The target was a response regulator receiver protein from Bacteria division CPR2, possibly a single domain of a longer chain.

Target sequence: MKVLITDDSEFMRLIIKAALQEVDPNLEIFEAENGDVAVEIYRENRPEMVFLDIIMPVKNGIMAMEEIRQLNPNVKIVIVTSVGQEEMVNKANELGVNAFIPKPFQPQEIKDVFTQLRGM

The starting design was a helical minibinder of 89 residues: SRKRKVRKRIKKLFKKVRKLMKKYMKQIAKHEGGREEIMKLLKEMLKFYKKMEKIAKKDLSEEDYKKIENNLIQMRMFLEKQIEVLENQ

Folding the sequences together gives this model.
């Protein structure tokens, strides 16, 4: 199973990756530091699940989600972002986000959402 | 220039955090190190993130600060949350 993790923080990506690997150590995990790289990786590799932060420089997570959703309406998209982004949360919901994880999170929240969405 | 020196100073602090983060991730993955060792690593990383946030807010240009602001705040909050959880166990 292929998973894409998008966040501008290297350390946040390491945390999410470690949580996912704890559930399934055989995952093929791709990493992106911004929305442009995320869309490029999606085009090339077509991961089945994408973890996206909304707040990123260059191309934000909403823009990336919109482009990825146009490429594949069935992809599982998990938004991982800060509390207090009401306008962007509403936009993500309009685009059909599959799950939402507010920051700061515990790694168990990543594992729970992954397990739930993988089973769907 | 002064702006370049500030950027180098922040990059140096990120390198220190990267070392600590690797040690932290290794201990969690192998279930090595006691609660006290993990707490020490978290607090040390938090100390560096707070220092970076202070320097960036004070000494970086508004444009450069905006590029890393989210990273600094989000990681500080994450580290604070991990420490809080461990303290309450």
């Amino acid at each position: 199973m292929k998973v894409l993790i998008t966040d501008d923080s290297e350390f946040m990506r390491l945390i999410i990756k470690a949580a996912l690997q704890e559930v399934d150590p055989n995952l093929e995990i791709f990493e992106a530091e911004n929305g442009d790289v995320a869309v490029e990786i999606y085009r090339e590799n077509r991961p089945e699940m994408v973890f996206l932060d909304i707040i990123m420089p260059v191309k934000n997570g909403i823009m990336a989600m919109e482009e990825i959703r146009q490429l594949n309406p069935n992809v599982k998209i998990v938004i991982v972002t800060s509390v207090g982004q009401e306008e962007m949360v509403n936009k993500a919901n309009e685009l059909g986000v599959n799950a939402f994880i507010p920051k700061p999170f515990q790694p168990q929240e990543i594992k729970d959402v992954f397990t739930q969405l993988r089973g769907m | 220039s002064r702006k370049r020196k500030v950027r180098k100073r922040i990059k140096k602090l990120f390198k220190k955090v990267r070392k600590l983060m690797k040690k932290y991730m290794k201990q969690i993955a192998k279930h090595e190190g006691g609660r006290e060792e993990i707490m020490k690593l978290l607090k040390e990383m938090l100390k560096f993130y707070k220092k970076m946030e202070k320097i960036a807010k004070k000494d970086l240009s508004e444009e450069d600060y905006k590029k890393i602001e989210n990273n600094l705040i989000q990681m500080r909050m994450f580290l604070e949350k991990q420490i809080e959880v461990l303290e309450n166990q």

The site combined a helical face of the target, bearing the nonpolar F11, M12, L14, I15, A18 and A19, with a neighboring stretch from K103 to P107. The charged E10, E22 and K111 lay around it. At the start, the binder's V17, R18 and M21 in helix 1, Y49 in helix 2 and M75 in helix 3 gathered around target F11, while the later turns of helix 3 ran along target P104, F105 and Q106.

All structures here were computed, and every verdict rests on a predicted score, not a measured affinity. Each candidate was made by editing the reference, the best binder found so far, and was then compared with it.

The first candidate carried K30→R, at a lysine in helix 1 that had no steady contact with the target. The edit was predicted to be neutral. Arginine found no lasting partner either, so the starting design remained the reference.

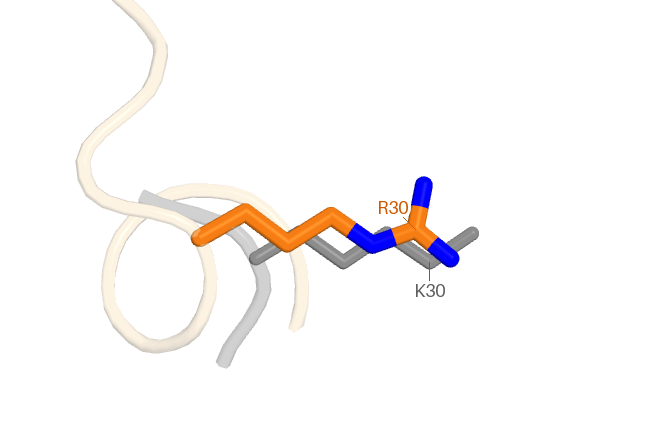
K30→R, with no target residue near enough to draw; close-ups show the old side chain in gray, the new one in orange and target residues in blue. Only one of the repeated predictions is pictured each time, with dashes for its possible hydrogen bonds; the discussion ignores those that don't recur across predictions.

Q82→N shortened an amide in helix 3 that hydrogen-bonded to target Q106 and to the backbone of target F105. Predicted affinity was higher, and this candidate became the reference. Asparagine kept the backbone bond but not the one to Q106. Elsewhere, binder M25 gained target L14 and binder I28 gained A18 and P107, while binder N70 and M75 loosened from I55 and M12, respectively. The shorter side chain may have let helix 1 settle closer.

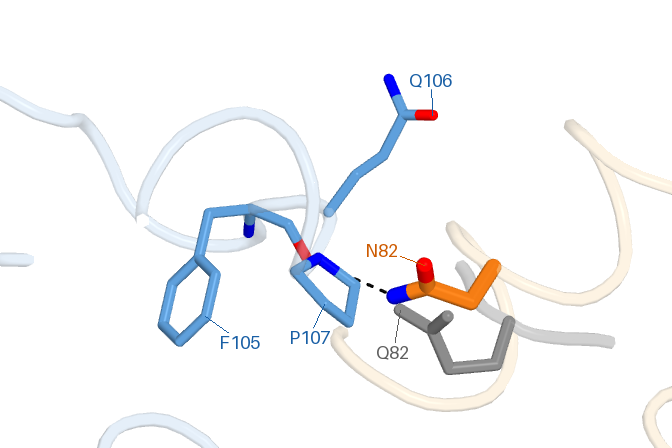
Q82→N beside target F105, Q106 and P107.

F78→H altered a helix 3 residue that lay against target I15, F105 and P107. The candidate scored far below the reference. Histidine still touched I15 and F105 and even formed a hydrogen bond to the F105 backbone, but both it and binder I28 lost P107. That bond probably could not repay the cost of placing a smaller, polar ring in a nonpolar hollow.

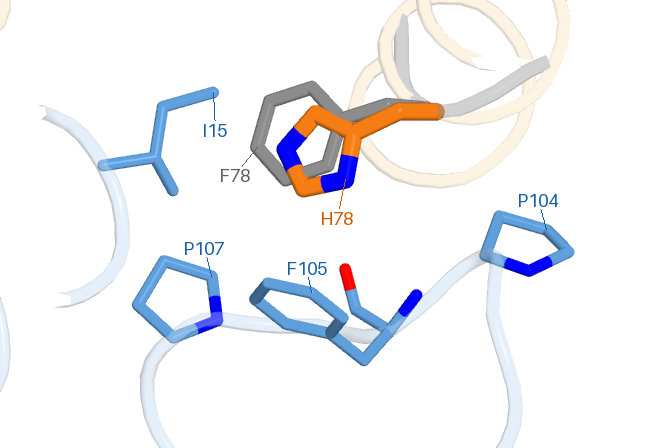
F78→H among target I15, P104, F105 and P107.

N82→E replaced the asparagine bonded to the backbone of target F105. Predicted binding was much weaker, and no reliable pose emerged. Both glutamine and asparagine can donate a hydrogen bond to a backbone carbonyl, whereas charged glutamate cannot, which may explain the result.

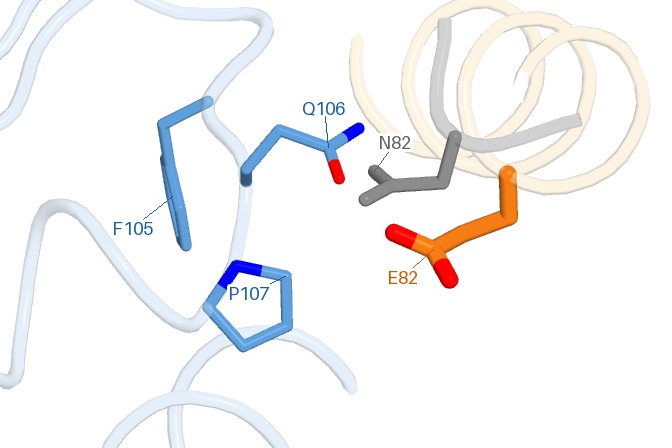
N82→E with target F105, Q106 and P107.

In helix 1, M25→I changed a methionine resting on target L14 and A18. This candidate was superior by the score and became the reference. Isoleucine kept both neighbors and added target I15, while binder F14 came against target F11. A compact, branched side chain apparently fitted this nonpolar face better than flexible methionine.

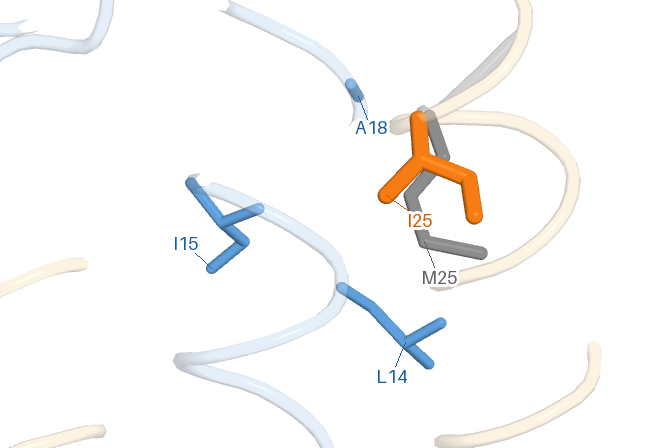
M25→I against target L14, I15 and A18.

K81→W put a large aromatic ring in helix 3, where lysine had leaned on target P104. The candidate scored level with the reference and was set aside. Tryptophan spread over P104, F105 and Q106, but the pose shifted. Helix 1 gained some contacts with target E10 and L14 and lost others, and binder H31 no longer hydrogen-bonded to target E22. Gains and losses may have cancelled.

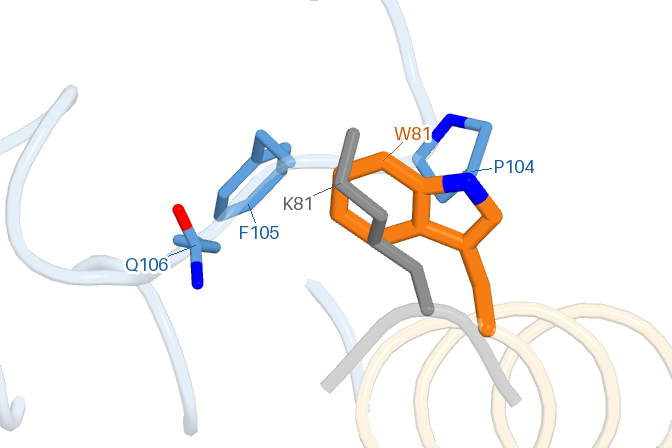
K81→W beside target P104, F105 and Q106.

A29→I enlarged a helix 1 alanine that touched target A18. Predicted affinity was essentially unchanged, and alanine was retained. Isoleucine reached only the same partner, so its extra bulk seemed to add little.

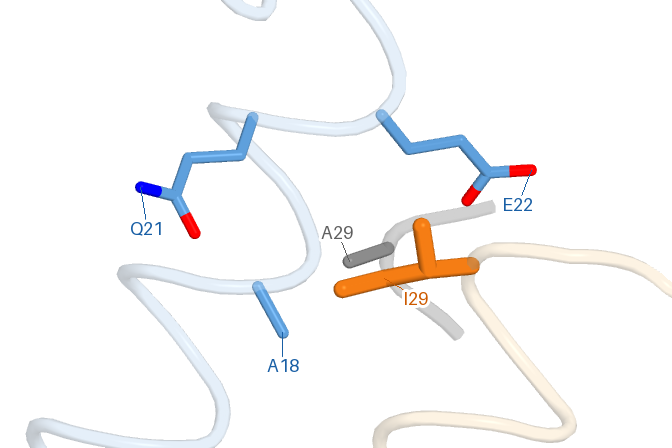
A29→I near target A18, Q21 and E22.

H31→E changed a loop histidine that lay against target E22 and hydrogen-bonded to it. The edit was predicted to be neutral and was not kept. Glutamate made no steady contact, while binder M75 regained target M12. The peripheral bond to E22 appeared to be dispensable.

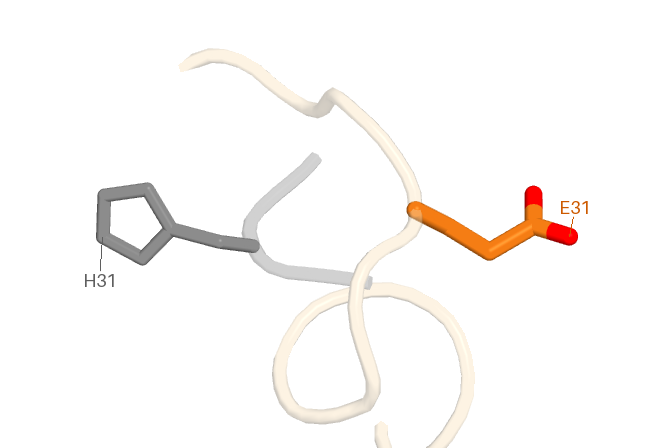
H31→E, with the old binder laid onto the new pose and no target residue close enough to draw.

K81→R returned to the lysine lying on target P104. Predicted binding was about as strong as before, and the reference stood. Arginine rested on the same proline, presumably because either long side chain could cover its ring.

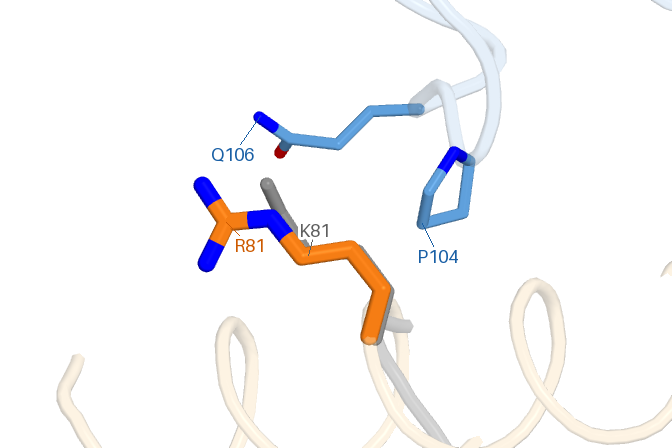
K81→R next to target P104 and Q106.

The next candidate combined Y24→F + M77→Y + F78→Y. Binder Y24 had only grazed target I15 and P107, M77 had rested on P104, and F78 had contacted I15, F105 and P107. The combination was predicted to be strongly deleterious, and it gave no dependable pose. A hydroxyl at position 78 might have suited the nonpolar hollow as poorly as histidine had, but the edits could not be separated.

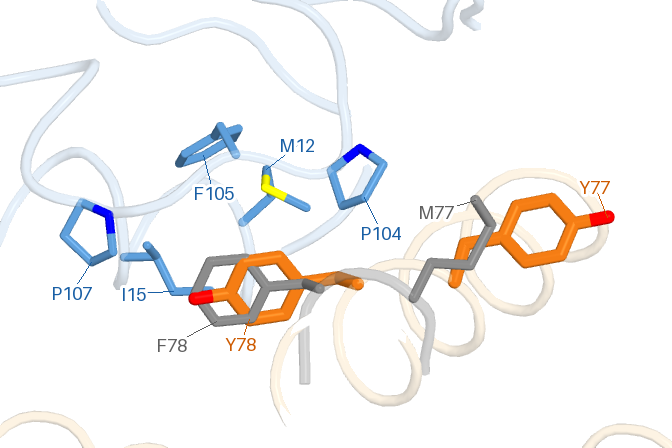
F78→Y and M77→Y with target M12, I15, P104, F105 and P107.

F14→L + V17→L + R18→H altered helix 1 residues that all touched target F11, with R18 also forming a salt bridge to target E10. Predicted affinity was lower. The leucine at binder position 14 had no steady partner, the other new side chains only brushed the target, and binder H31 lost its bond to E22. Thinner coverage of F11 was a plausible cause, although no single edit could be blamed.

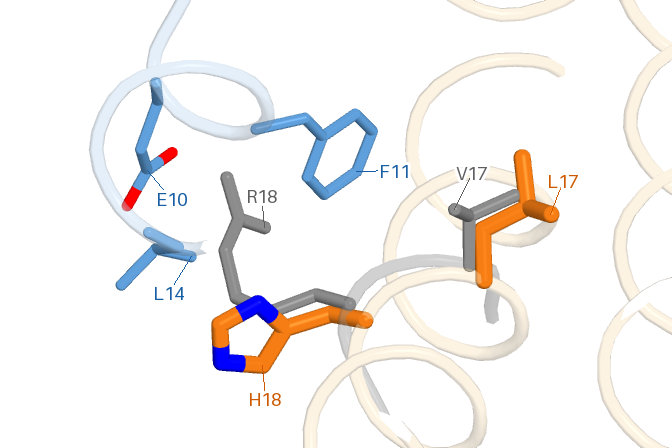
R18→H and V17→L near target E10, F11 and L14.

I28→M replaced a helix 1 residue spanning target A18 and P107. The candidate was on a par with the reference and was not adopted. Methionine held only P107, and the bond from binder H31 to target E22 disappeared, suggesting some latitude at this edge.

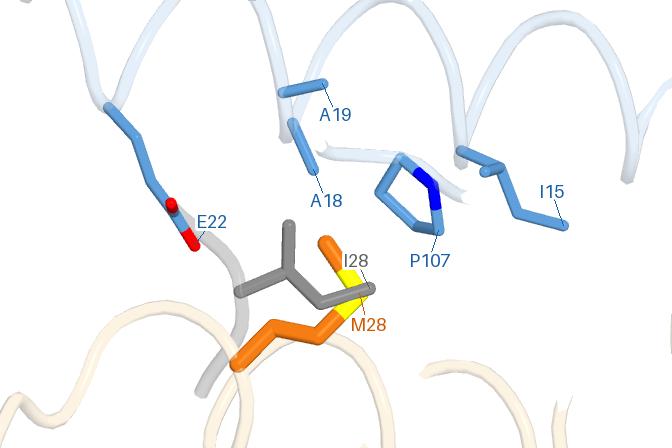
I28→M among target I15, A18, A19, E22 and P107.

In Y24→E + N70→F + F78→L, the first two positions had been marginal, with binder Y24 skimming target I15 and P107 and binder N70 skimming I55. F78 had been seated against I15, F105 and P107. This candidate was far inferior by the score, and its pose could not be modelled with confidence. Losing the aromatic ring or bringing a charge near nonpolar surface could each have contributed, as could the bulk at position 70.

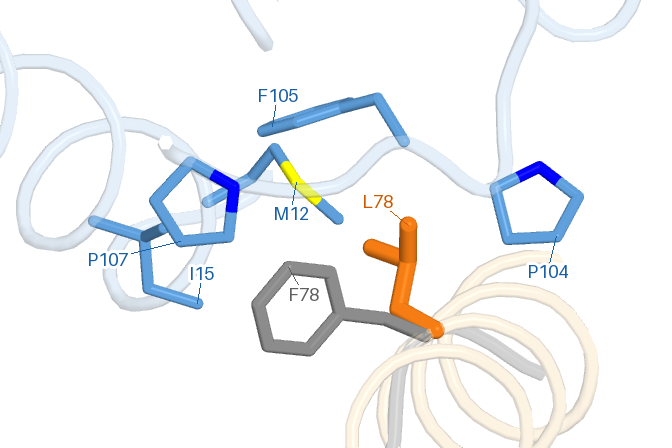
F78→L, with the variant laid onto the earlier design's pose, near target M12, I15, P104, F105 and P107.

R18→L + Y49→S + N82→K touched every binder helix. R18 had paired with target E10 and, like Y49, contacted F11, while N82 had bonded to the F105 backbone and lain against Q106. Predicted binding was much weaker. In a shifted pose, leucine still met E10 and F11, but serine made no steady contact. The new lysine paired with target E22, close to the like charge of K111, and binder Q74 lost its hydrogen bond to K103. Giving up the backbone bond may have displaced helix 3, though the other edits could have shared the blame.

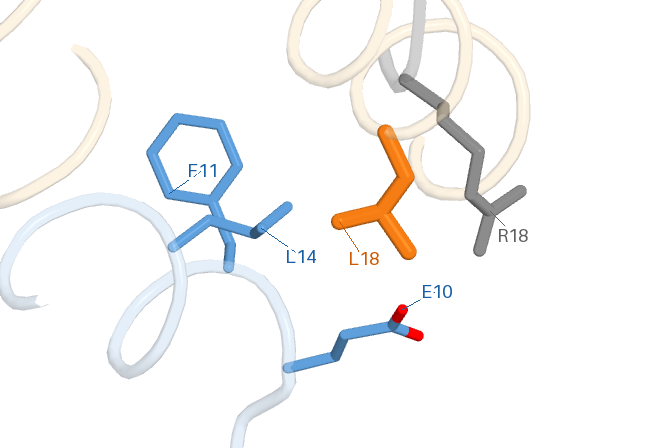
R18→L beside target E10, F11 and L14.

R18→V + M21→L + K30→R lay wholly within helix 1. R18 had contacted target E10 and F11, M21 had covered F11 and I15, and K30 had lacked a steady partner. The candidate scored above the reference and replaced it. The pose shifted, placing valine on target L14, leucine across F11, L14 and I15, and arginine in a salt bridge with E22. Binder F14 added target E10 and L14, and Y24 settled on P107, while V17, I25 and H31 each gave up a contact.

Fuller nonpolar packing around target L14 may have outweighed the lost salt bridge to E10. K30→R had been neutral alone in the starting design, but its share here, like those of the other edits, was unresolved.

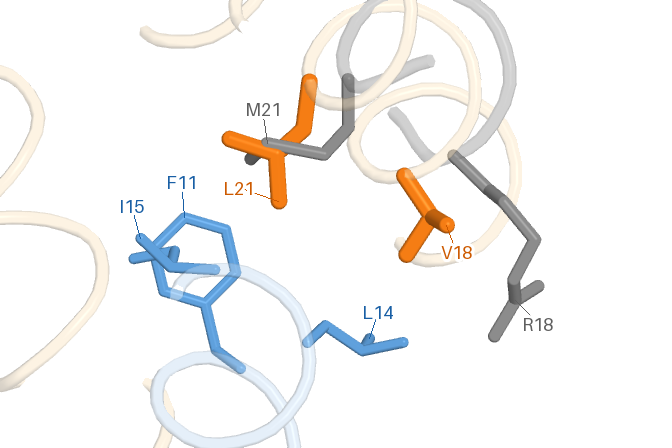
M21→L and R18→V, with the old binder laid onto the new pose, against target F11, L14 and I15.

K26→R changed a helix 1 lysine lying against target E22. Predicted affinity hardly moved, and lysine stayed. Arginine made the same contact with the same charge, and so apparently offered nothing new.

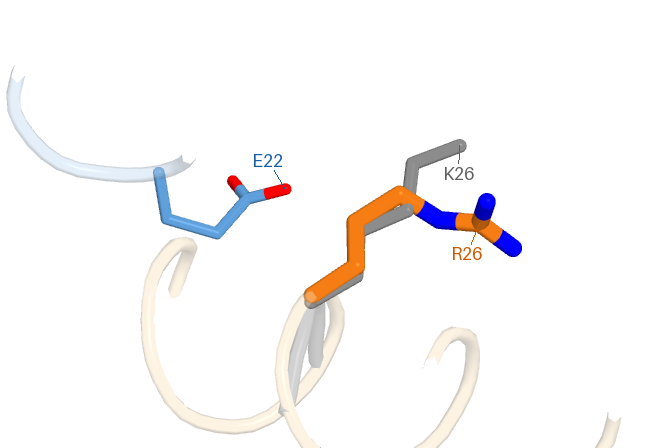
K26→R next to target E22.

M75→W enlarged a helix 3 residue that rested on target F11. The edit was predicted to be strongly deleterious. Tryptophan still touched F11, but binder L21 lost that ring and binder I25 lost target I15. The rigid indole probably crowded the interface and pushed helix 1 away.

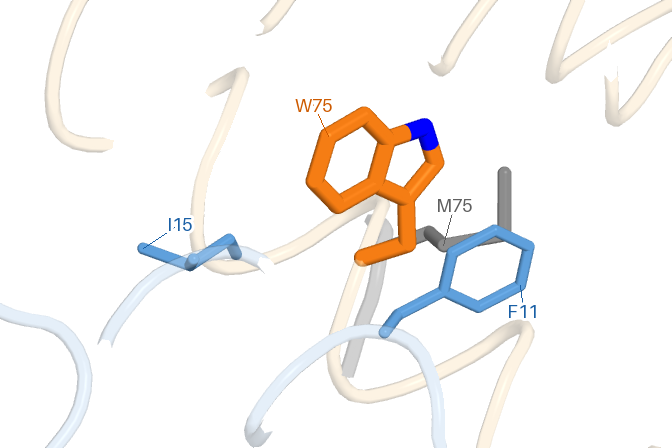
M75→W with target F11 and I15.

F14→L + Q74→D + F78→I involved helices 1 and 3. Binder F14 had covered target E10, F11 and L14. Q74 had touched S9 and M12 and hydrogen-bonded to K103, and F78 had contacted F11, I15 and P107. The candidate scored far below the reference. Leucine merely grazed E10, and aspartate gained a salt bridge to K103 but sat near the target's negative D7. Isoleucine met F11, M12, P104 and F105 while leaving I15 and P107. Charge repulsion and the loss of the aromatic rings were all possible causes.

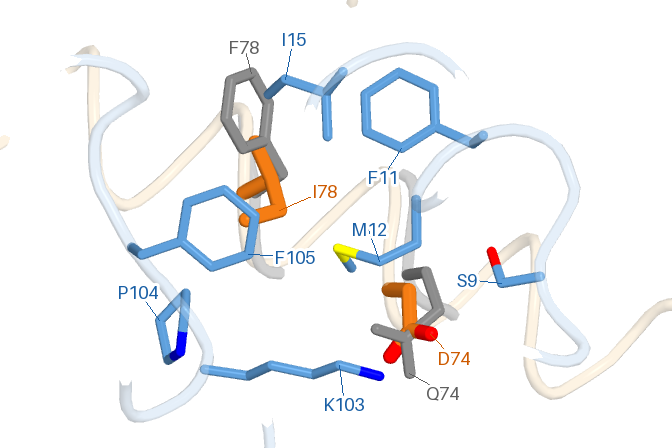
F78→I and Q74→D among target S9, F11, M12, I15, K103, P104 and F105.

A29→Y replaced an alanine that by now touched target E22 and K111 and hydrogen-bonded to K111 through its backbone. The edit was predicted to be neutral and was not kept. Tyrosine reached target A19, E22, V23, P107 and K111, with hydrogen bonds to the backbone of the latter two. The contacts did not explain why this broader footprint brought no gain.

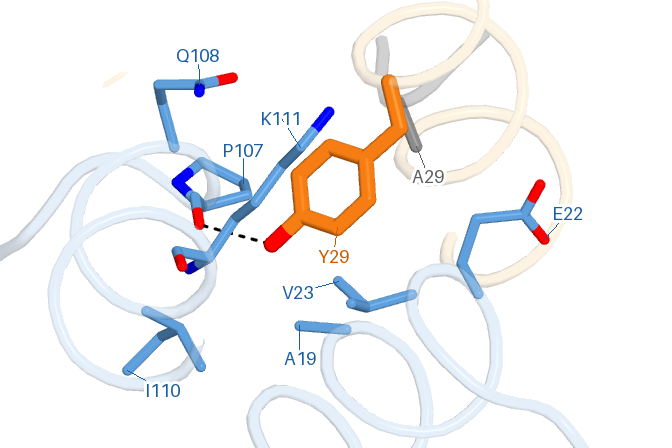
A29→Y near target A19, E22, V23, P107, Q108, I110 and K111.

The best design overall carried R18→V + M21→L + M25→I + K30→R + Q82→N. Its modelled interface was confident, and its predicted affinity was much higher than that of the starting design.

Final sequence: SRKRKVRKRIKKLFKKVVKLLKKYIKQIARHEGGREEIMKLLKEMLKFYKKMEKIAKKDLSEEDYKKIENNLIQMRMFLEKNIEVLENQ

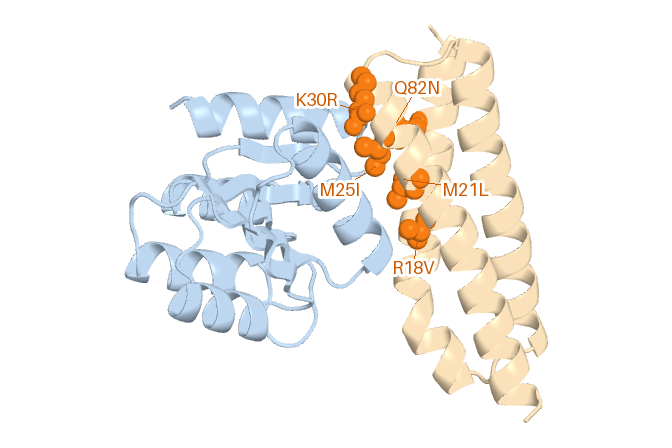
The final complex, with the target in pale blue, the binder in pale orange and side chains that differ from the start as orange spheres.

The predictions favored a close nonpolar fit over target F11, L14, I15 and A18, supplied by binder F14, V18, L21 and I25 in helix 1 and by M75 and F78 in helix 3. Position 25 did better with branched isoleucine, and position 75 with methionine than with bulky tryptophan. Every candidate that replaced F78 scored far lower, although only histidine was tested alone.

Around this core, the predictions favored a short, neutral amide at binder position 82 to bond to the target's F105 backbone. The best design also kept polar N70, N71 and Q74 facing target D8, S9 and K103, with R30 paired to E22. Binder positions 26, 28, 29, 31 and 81 tolerated the edits tried without gaining from them. The changes to avoid, by these predictions, were polarity at 78, charge at 82, extra bulk at 75 and, less certainly, thinner coverage of target F11.